The target is the chemotaxis protein methyltransferase CheR from the PVC group, possibly a single domain of it.

Target sequence: MDREQSGDTVTKAQESPSPSGHRLLVVDDNQDAADSLAMLLRLHGHEVRVAHSGQAALEATKAFNPGLIFLDIGMPGMDGFEVARRVRKTPGLEDVVLAALTGWGQQVDRRRTAEAGFDHHLVKPPDPKVVEGLRAGLKRREGQ

Starting minibinder: MTPPEFLRRMRGLDPDDLEELFAFQEAFLAALARIPDPAERRRELREFYRFRAAFLREYARRRQ

Predicted starting complex, target first:
């Protein structure tokens, strides 16, 4: 038995992933905003990927299968509303939690965000405590 | 204090203290709320994001 490839050997205690975090996707065309939010989330033990465009977000969603997406709705080109609509129409992704990120001081029609399928609406930069509250909701969903 | 003054003081934050960063973020956003010009708010917020990303990279580096 070859313990060095990906076995369950000396790593019996290590083979088990230590963090009980969730798979999170952060989508924002502003790289500093996206990267800093992702770093905060990783500090809390989550597995986090970043996408900087609507198209990249759709590809990452399929490849990574996140439980929660923080999604900037004001991106150029394919905006967050279109991303959300496409995610909701994708079989198997209807239950993914979508948190809309809006620019500070931006007026956003909450009916429009609800109709696109967003579950939450946060102002950028989001309060770390609010972000953690959304993660706690994912724990309950995943435990079912 | 104005958002540019907050940003200049960010260099004095303890690079190991996330609570200080978050308290600073709260104060910065309160100051940002007083700026009526949306373009100025956007510029100042972009600078804050740049700082926060740099701070968190240094924070993570110190823990490796």
């Amino acid at each position: 038995m070859d313990r060095e490839q990906s076995g369950d050997t000396v790593t019996k205690a290590q083979e088990s992933p230590s963090p009980s975090g969730h798979r999170l996707l952060v989508v924002d065309d502003n790289q500093d905003a996206a990267d800093s939010l992702a770093m905060l989330l990783r500090l809390h033990g989550h597995e986090v990927r970043v996408a900087h465009s609507g198209q990249a977000a759709l590809e990452a969603t399929k490849a990574f299968n996140p439980g929660l997406i923080f999604l900037d709705i004001g991106m150029p080109g394919m905006d967050g509303f279109e991303v959300a609509r496409r995610v909701r129409k994708t079989p198997g992704l209807e239950d993914v939690v979508l948190a809309a990120l809006t620019g500070w001081g931006q007026q956003v029609d909450r009916r429009r965000t609800a109709e696109a399928g967003f579950d939450h609406h946060l102002v950028k930069p989001p309060d770390p405590k609010v972000v953690e509250g959304l993660r706690a909701g994912l724990k309950r969903r995943e435990g079912q | 204090m104005t958002p540019p003054e907050f940003l200049r003081r960010m260099r004095g934050l303890d690079p190991d203290d996330l609570e200080e960063l978050f308290a600073f973020q709260e104060a910065f956003l309160a100051a940002l709320a007083r700026i009526p010009d949306p373009a100025e708010r956007r510029r100042e917020l972009r600078e804050f994001y740049r700082f926060r990303a740099a701070f968190l990279r240094e924070y993570a580096r110190r823990r490796q």

Every structure and outcome here is a computational prediction, and none comes from an experiment.

Trial 1. Would weaker binding be predicted with A33N in the binder's second helix and L56F in its third?

Result: Yes, weaker binding is predicted. N33 touches the target's W104 just as the alanine does. F56 keeps the target's M39 and L40 but trades S36 for L43, while the binder's A53 slides from the target's D32 to S36. The ring may be too bulky here, though either substitution could be responsible.

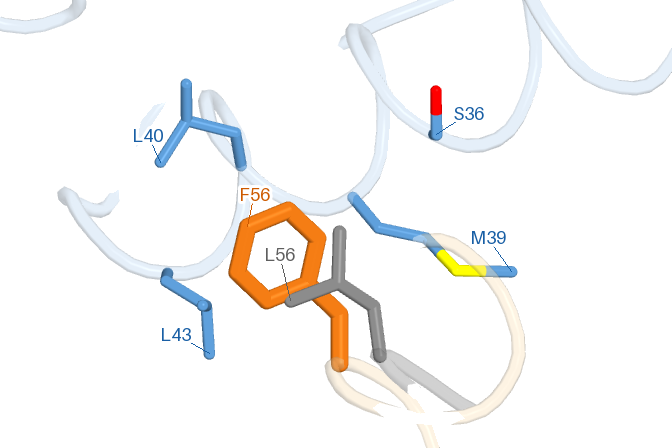
L56F beside target S36, M39, L40 and L43, with the old side chain gray, the new one orange and the target's residues blue. Each close-up shows one of several predicted models, with close polar atoms joined by dashes; only those that persist from model to model count as bonds in the text.

Trial 2. What does Y49N, in the binder's third helix, do to the predicted strength of the complex?

Result: It weakens it. The tyrosine lies against the target's D32, A33 and P125, whereas asparagine only grazes P125. The binder's R52 also loses its hydrogen bond to the target's S36. Although the binder's Q25 gains one to the P125 backbone, this apparently cannot replace the ring's broad surface.

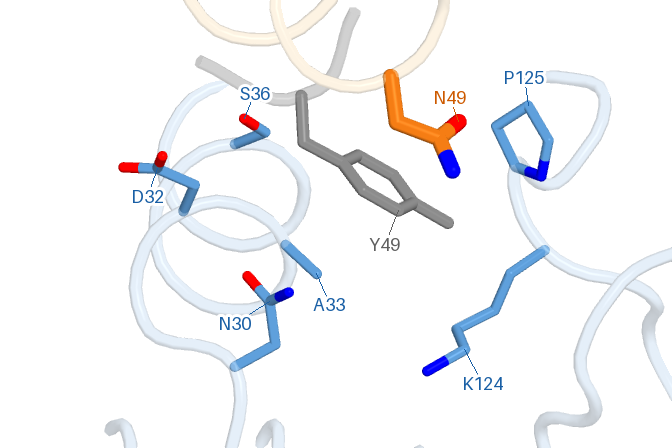
Y49N with target N30, D32, A33, S36, K124 and P125.

Trial 3. Is the interaction likely to be reinforced by L18F, in the binder's second helix?

Result: No, it is likely undermined. Leucine just brushes the target's L43, and phenylalanine rests on both L40 and L43. However, the binder's L56 loses its contact with L40, so the ring may simply displace a useful neighbor.

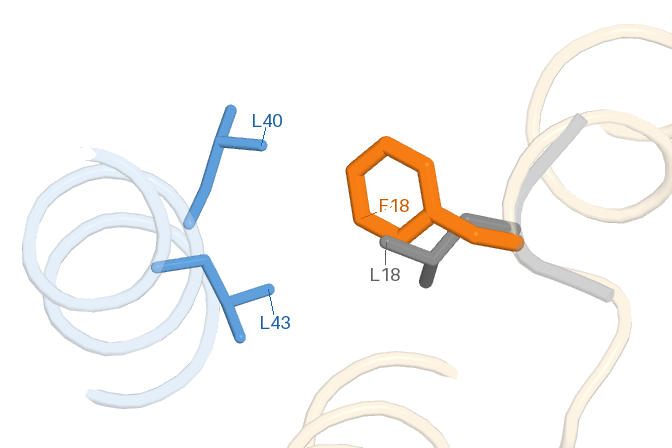
L18F with target L40 and L43.

Trial 4. How does F22L, in the binder's second helix, affect predicted affinity?

Result: Predicted affinity increases, and this becomes the best design so far. Phenylalanine presses against the target's L40 and P128, which leucine hardly reaches. The contacts alone do not explain the gain; perhaps the ring is an awkward fit.

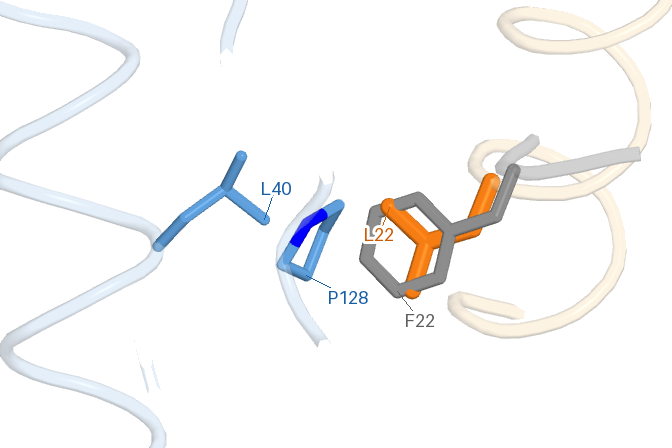
F22L with target L40 and P128.

Trial 5. Would the binder be expected to bind better or worse after Y49E and L56I, both in its third helix?

Result: Much worse, the prediction says, and the binder shifts on the target. E49 gives up the ring's packing and merely skims the target's N30 and D32, where like charges may repel. I56 keeps the target's S36 and L40 but loses M39.

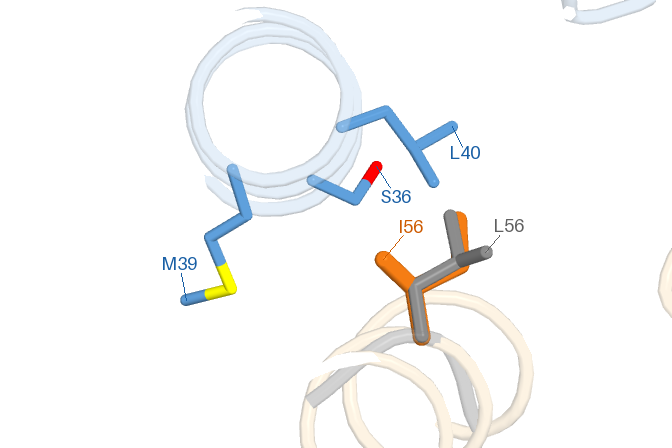
L56I with target S36, M39 and L40, the old binder laid onto the new pose.

Trial 6. Compared with the best design so far, is a version with L45I and Y49R in the third helix predicted to bind better?

Result: No, predicted binding declines sharply. The variant cannot be placed reliably, so its contacts are unknown. The original L45 only grazes the target's P125, while Y49 covers D32, A33 and P125, making the lost ring the likelier cause.

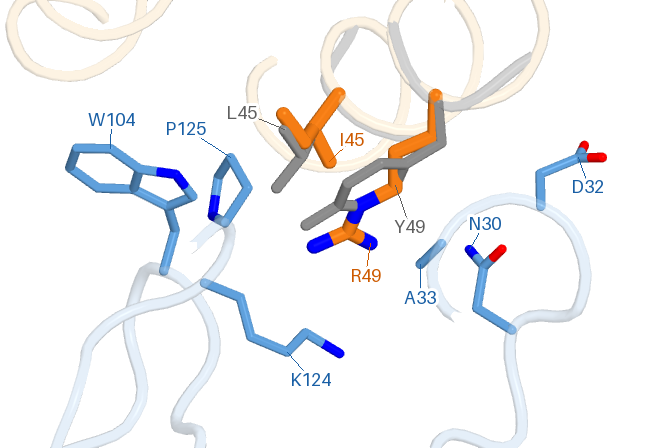
Y49R and L45I with target N30, D32, A33, W104, K124 and P125, the variant laid onto the earlier design's pose.

Trial 7. Is weaker binding expected from L29W in the binder's second helix and L56M in its third?

Result: Yes, weaker binding is expected. Tryptophan meets the same target residues as leucine, W104 and P125, despite its size. M56 retains the target's M39 and L40 but loses S36, as F56 does in trial 1. That shared loss may matter, though neither substitution is tested alone.

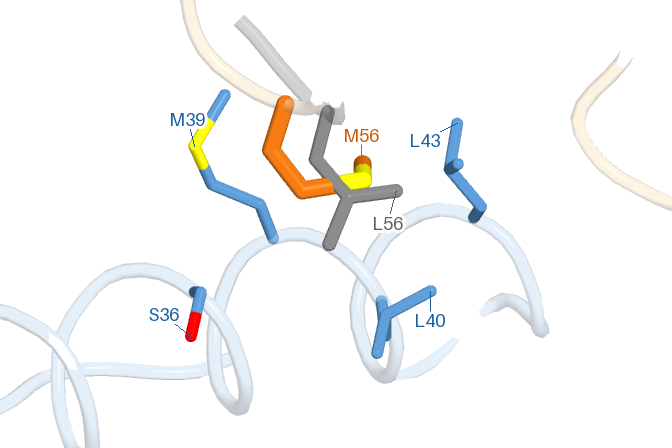
L56M with target S36, M39, L40 and L43.

Trial 8. What do A33M in the binder's second helix and Y49W in its third do to the complex?

Result: They are predicted to weaken it greatly. M33 keeps the alanine's contact with the target's W104. W49 still covers the target's D32 and A33 but exchanges P125 for K124. Either larger side chain may fit poorly, and being aromatic at 49 is evidently no guarantee.

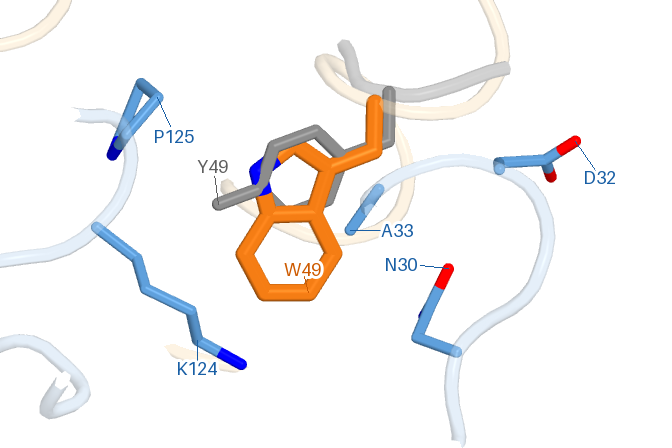
Y49W with target N30, D32, A33, K124 and P125.

Trial 9. Are L29I in the binder's second helix and Y49F in its third likely to reinforce the interaction?

Result: Yes, it is likely reinforced, and both are carried forward. I29 preserves contact with the target's W104 and P125. F49 holds the target's D32, A33 and P125 and adds K124, while the binder's L22 settles against the target's L40. The ring seems to need no hydroxyl, although the credit belongs to the pair.

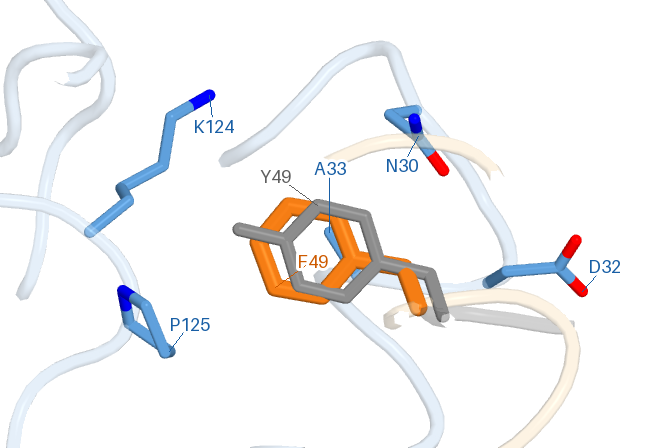
Y49F with target N30, D32, A33, K124 and P125.

Trial 10. What is the effect on computed affinity of L22F in the binder's second helix and F51H in its third?

Result: Computed affinity decreases. Both leucine and phenylalanine at 22 contact the target's L40 and P128, and neither residue at 51 engages the target steadily. The outcome agrees with trial 4, though H51 could also disturb the binder's own packing.

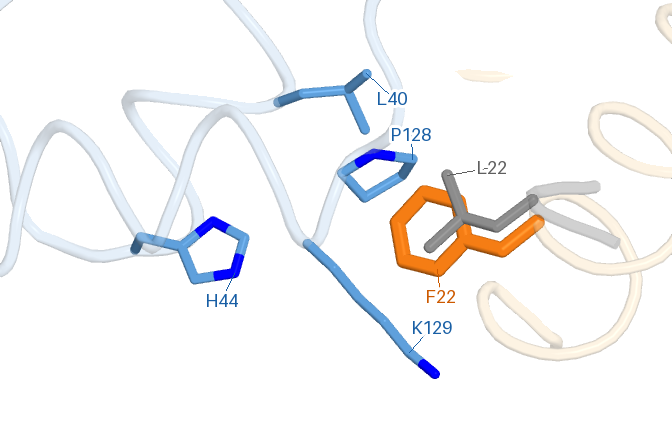
L22F with target L40, H44, P128 and K129.

Trial 11. Would predicted binding be better or worse after F49D and R52K, both in the binder's third helix?

Result: Far worse, by prediction. D49 gains a hydrogen bond to the target's N30 but abandons K124 and P125 and puts a negative charge beside D32. R52 hydrogen-bonds to the target's S36 and A33 backbone and leans on L40, whereas lysine only touches S36. Keeping the positive charge does not reproduce what arginine's branched tip does.

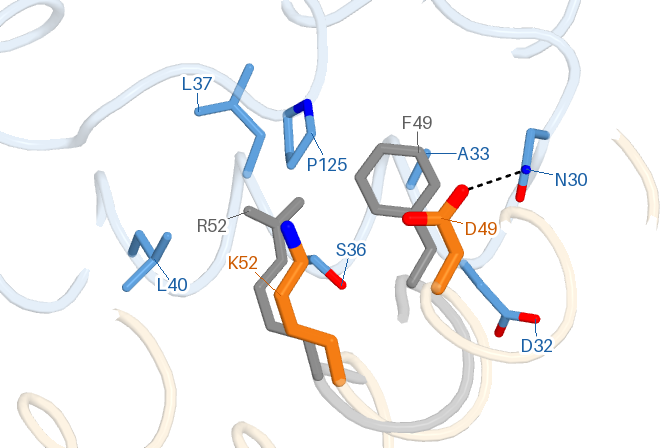
F49D and R52K with target N30, D32, A33, S36, L37, L40 and P125.

Trial 12. Does modelled binding improve with E26Y in the binder's second helix and A60F in its third?

Result: No, modelled binding falls steeply. Y26 replaces a like-charge approach to the target's D127 with a hydrogen bond. F60 reaches the target's M39 and L43, where alanine scarcely meets M39, and the binder's R57 gains a salt bridge to the target's D32. The binder's L22 loses the target's L40, but otherwise the contacts do not explain so large a decline.

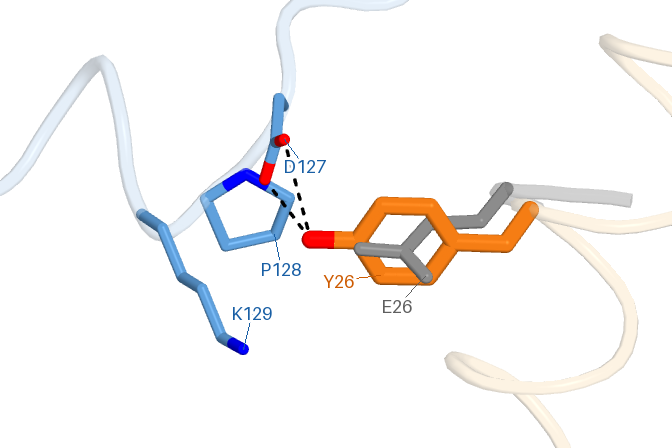
E26Y with target D127, P128 and K129.

Trial 13. Would weaker binding be predicted with L21R in the binder's second helix and R46N in its third?

Result: Yes, far weaker binding is predicted, and no dependable arrangement emerges. L21 has no lasting target contact and R46 only brushes the target's N30, so direct contacts explain little. Replacing a hydrophobic leucine with a charge might unsettle the binder's fold.

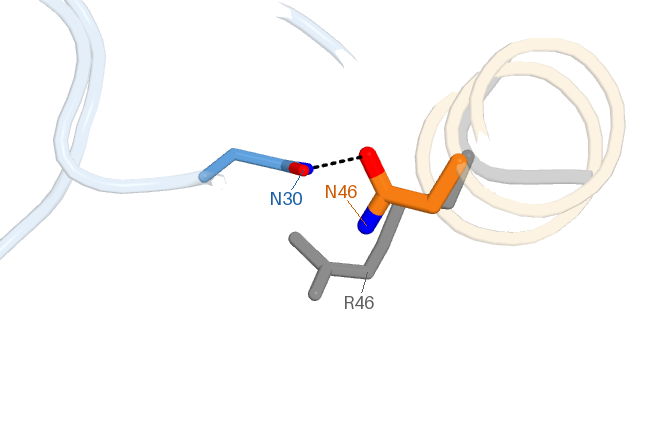
R46N with target N30.

Trial 14. What do L22E and I29R, both in the binder's second helix, do to the modelled strength of the complex?

Result: They are predicted to strengthen it, giving a new best design so far. E22 leaves the target's P128 but keeps L40, adding a hydrogen bond to H44 and a salt bridge to K129, despite the nearby negative D127. R29 trades the target's W104 for K124, stays on P125 and hydrogen-bonds to its backbone. Both long side chains combine packing with polar bonds, which plausibly explains their joint success.

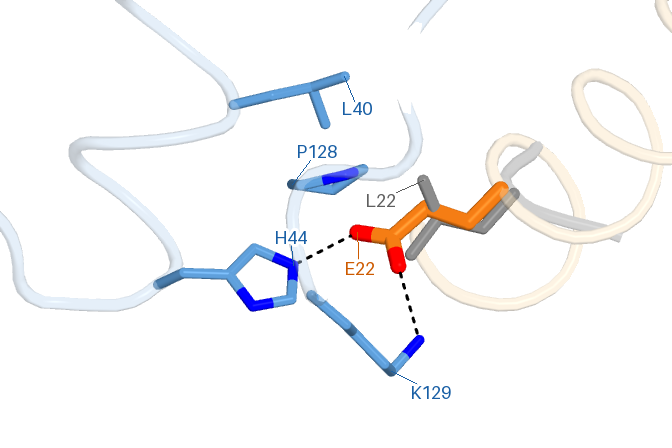
L22E with target L40, H44, P128 and K129.

Trial 15. Is the interaction likely to be reinforced by Q25E in the binder's second helix and R52A in its third?

Result: No, it is likely undermined severely, and the variant's placement is uncertain. Q25 rests on the target's P125 and hydrogen-bonds to the P126 backbone, and glutamate lacks its amide donor. Alanine cannot supply R52's bonds to the target's A33 and S36 or its reach to L37 and L40. Either loss could be costly.

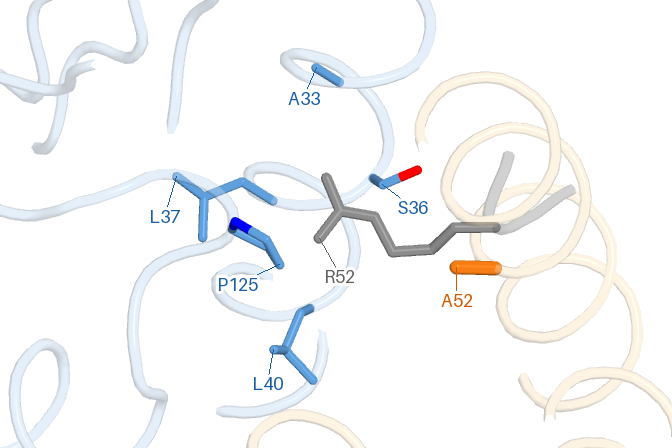
R52A with target A33, S36, L37, L40 and P125.

Trial 16. How do R41N and R46Q, both in the binder's third helix, affect predicted affinity?

Result: Predicted affinity drops greatly, with no trustworthy model of the complex. R41 lies against the target's W104, a ring that suits arginine's flat, charged tip and that asparagine may not reach. R46 only grazes the target's N30, yet it is also replaced in trial 13, so it may matter more than it appears to.

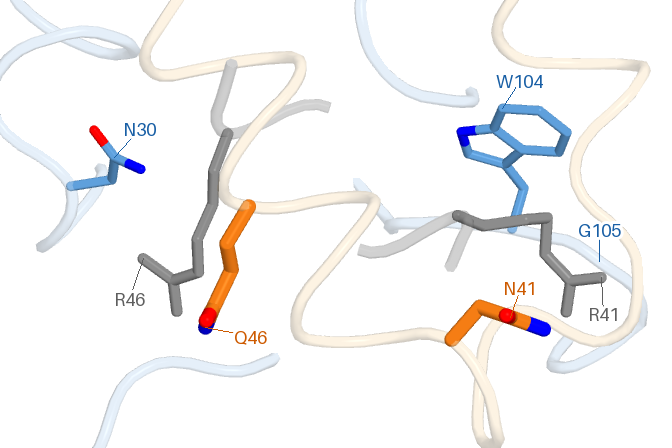
R41N and R46Q with target N30, W104 and G105, the variant laid onto the earlier design's pose.

Trial 17. Would the binder be expected to bind better or worse after E22F, in its second helix?

Result: Worse, according to the prediction. Phenylalanine contacts the target's L40 and P128 but forfeits the bonds to H44 and K129. The binder's R52 also loses the target's L37 and its bond to the A33 backbone. With no second substitution involved, this shows glutamate is preferred here, probably for its polar partners.

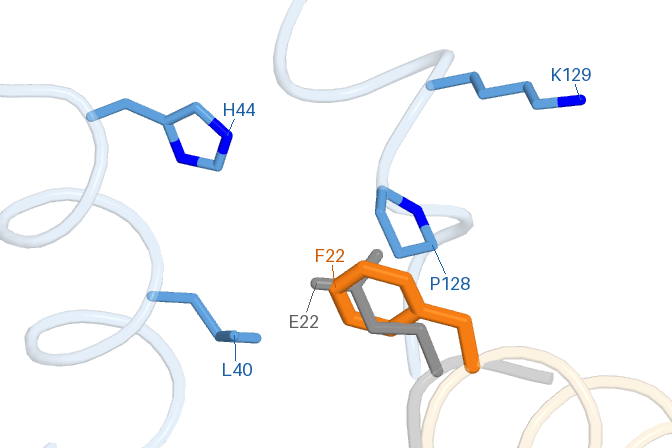
E22F with target L40, H44, P128 and K129.

The best design overall comes from trial 14. It carries F22E, L29R and Y49F, has a confidently modelled interface and is predicted to bind far better than the start.

Final sequence: MTPPEFLRRMRGLDPDDLEELEAFQEAFRAALARIPDPAERRRELREFFRFRAAFLREYARRRQ

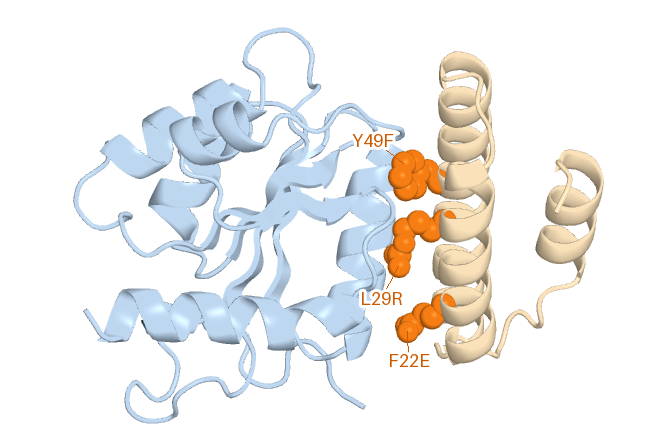
The final complex, with the target pale blue, the binder pale orange and the side chains that differ from the start as orange spheres.

What, then, does this target want? In the binder's third helix, the predictions favor a phenylalanine-sized ring at 49, spanning the target's D32, A33, K124 and P125. They favor arginine at 52, bonding to the target's S36 and A33 backbone, and leucine at 56, against S36, M39 and L40. The arginines at 41 and 46 are best kept.

In the second helix, they favor glutamate at 22, facing the target's H44 and K129, with glutamine at 25 and arginine at 29 bonding to the backbone of the target's P125 and P126 loop. Much of this evidence comes from paired substitutions.

The clearest things to avoid are phenylalanine at binder positions 18 or 22 and asparagine at 49. Charged residues or tryptophan at 49, and shorter side chains at 52, appear only in designs predicted to bind far worse. Added bulk and extra contacts do not by themselves improve predicted binding.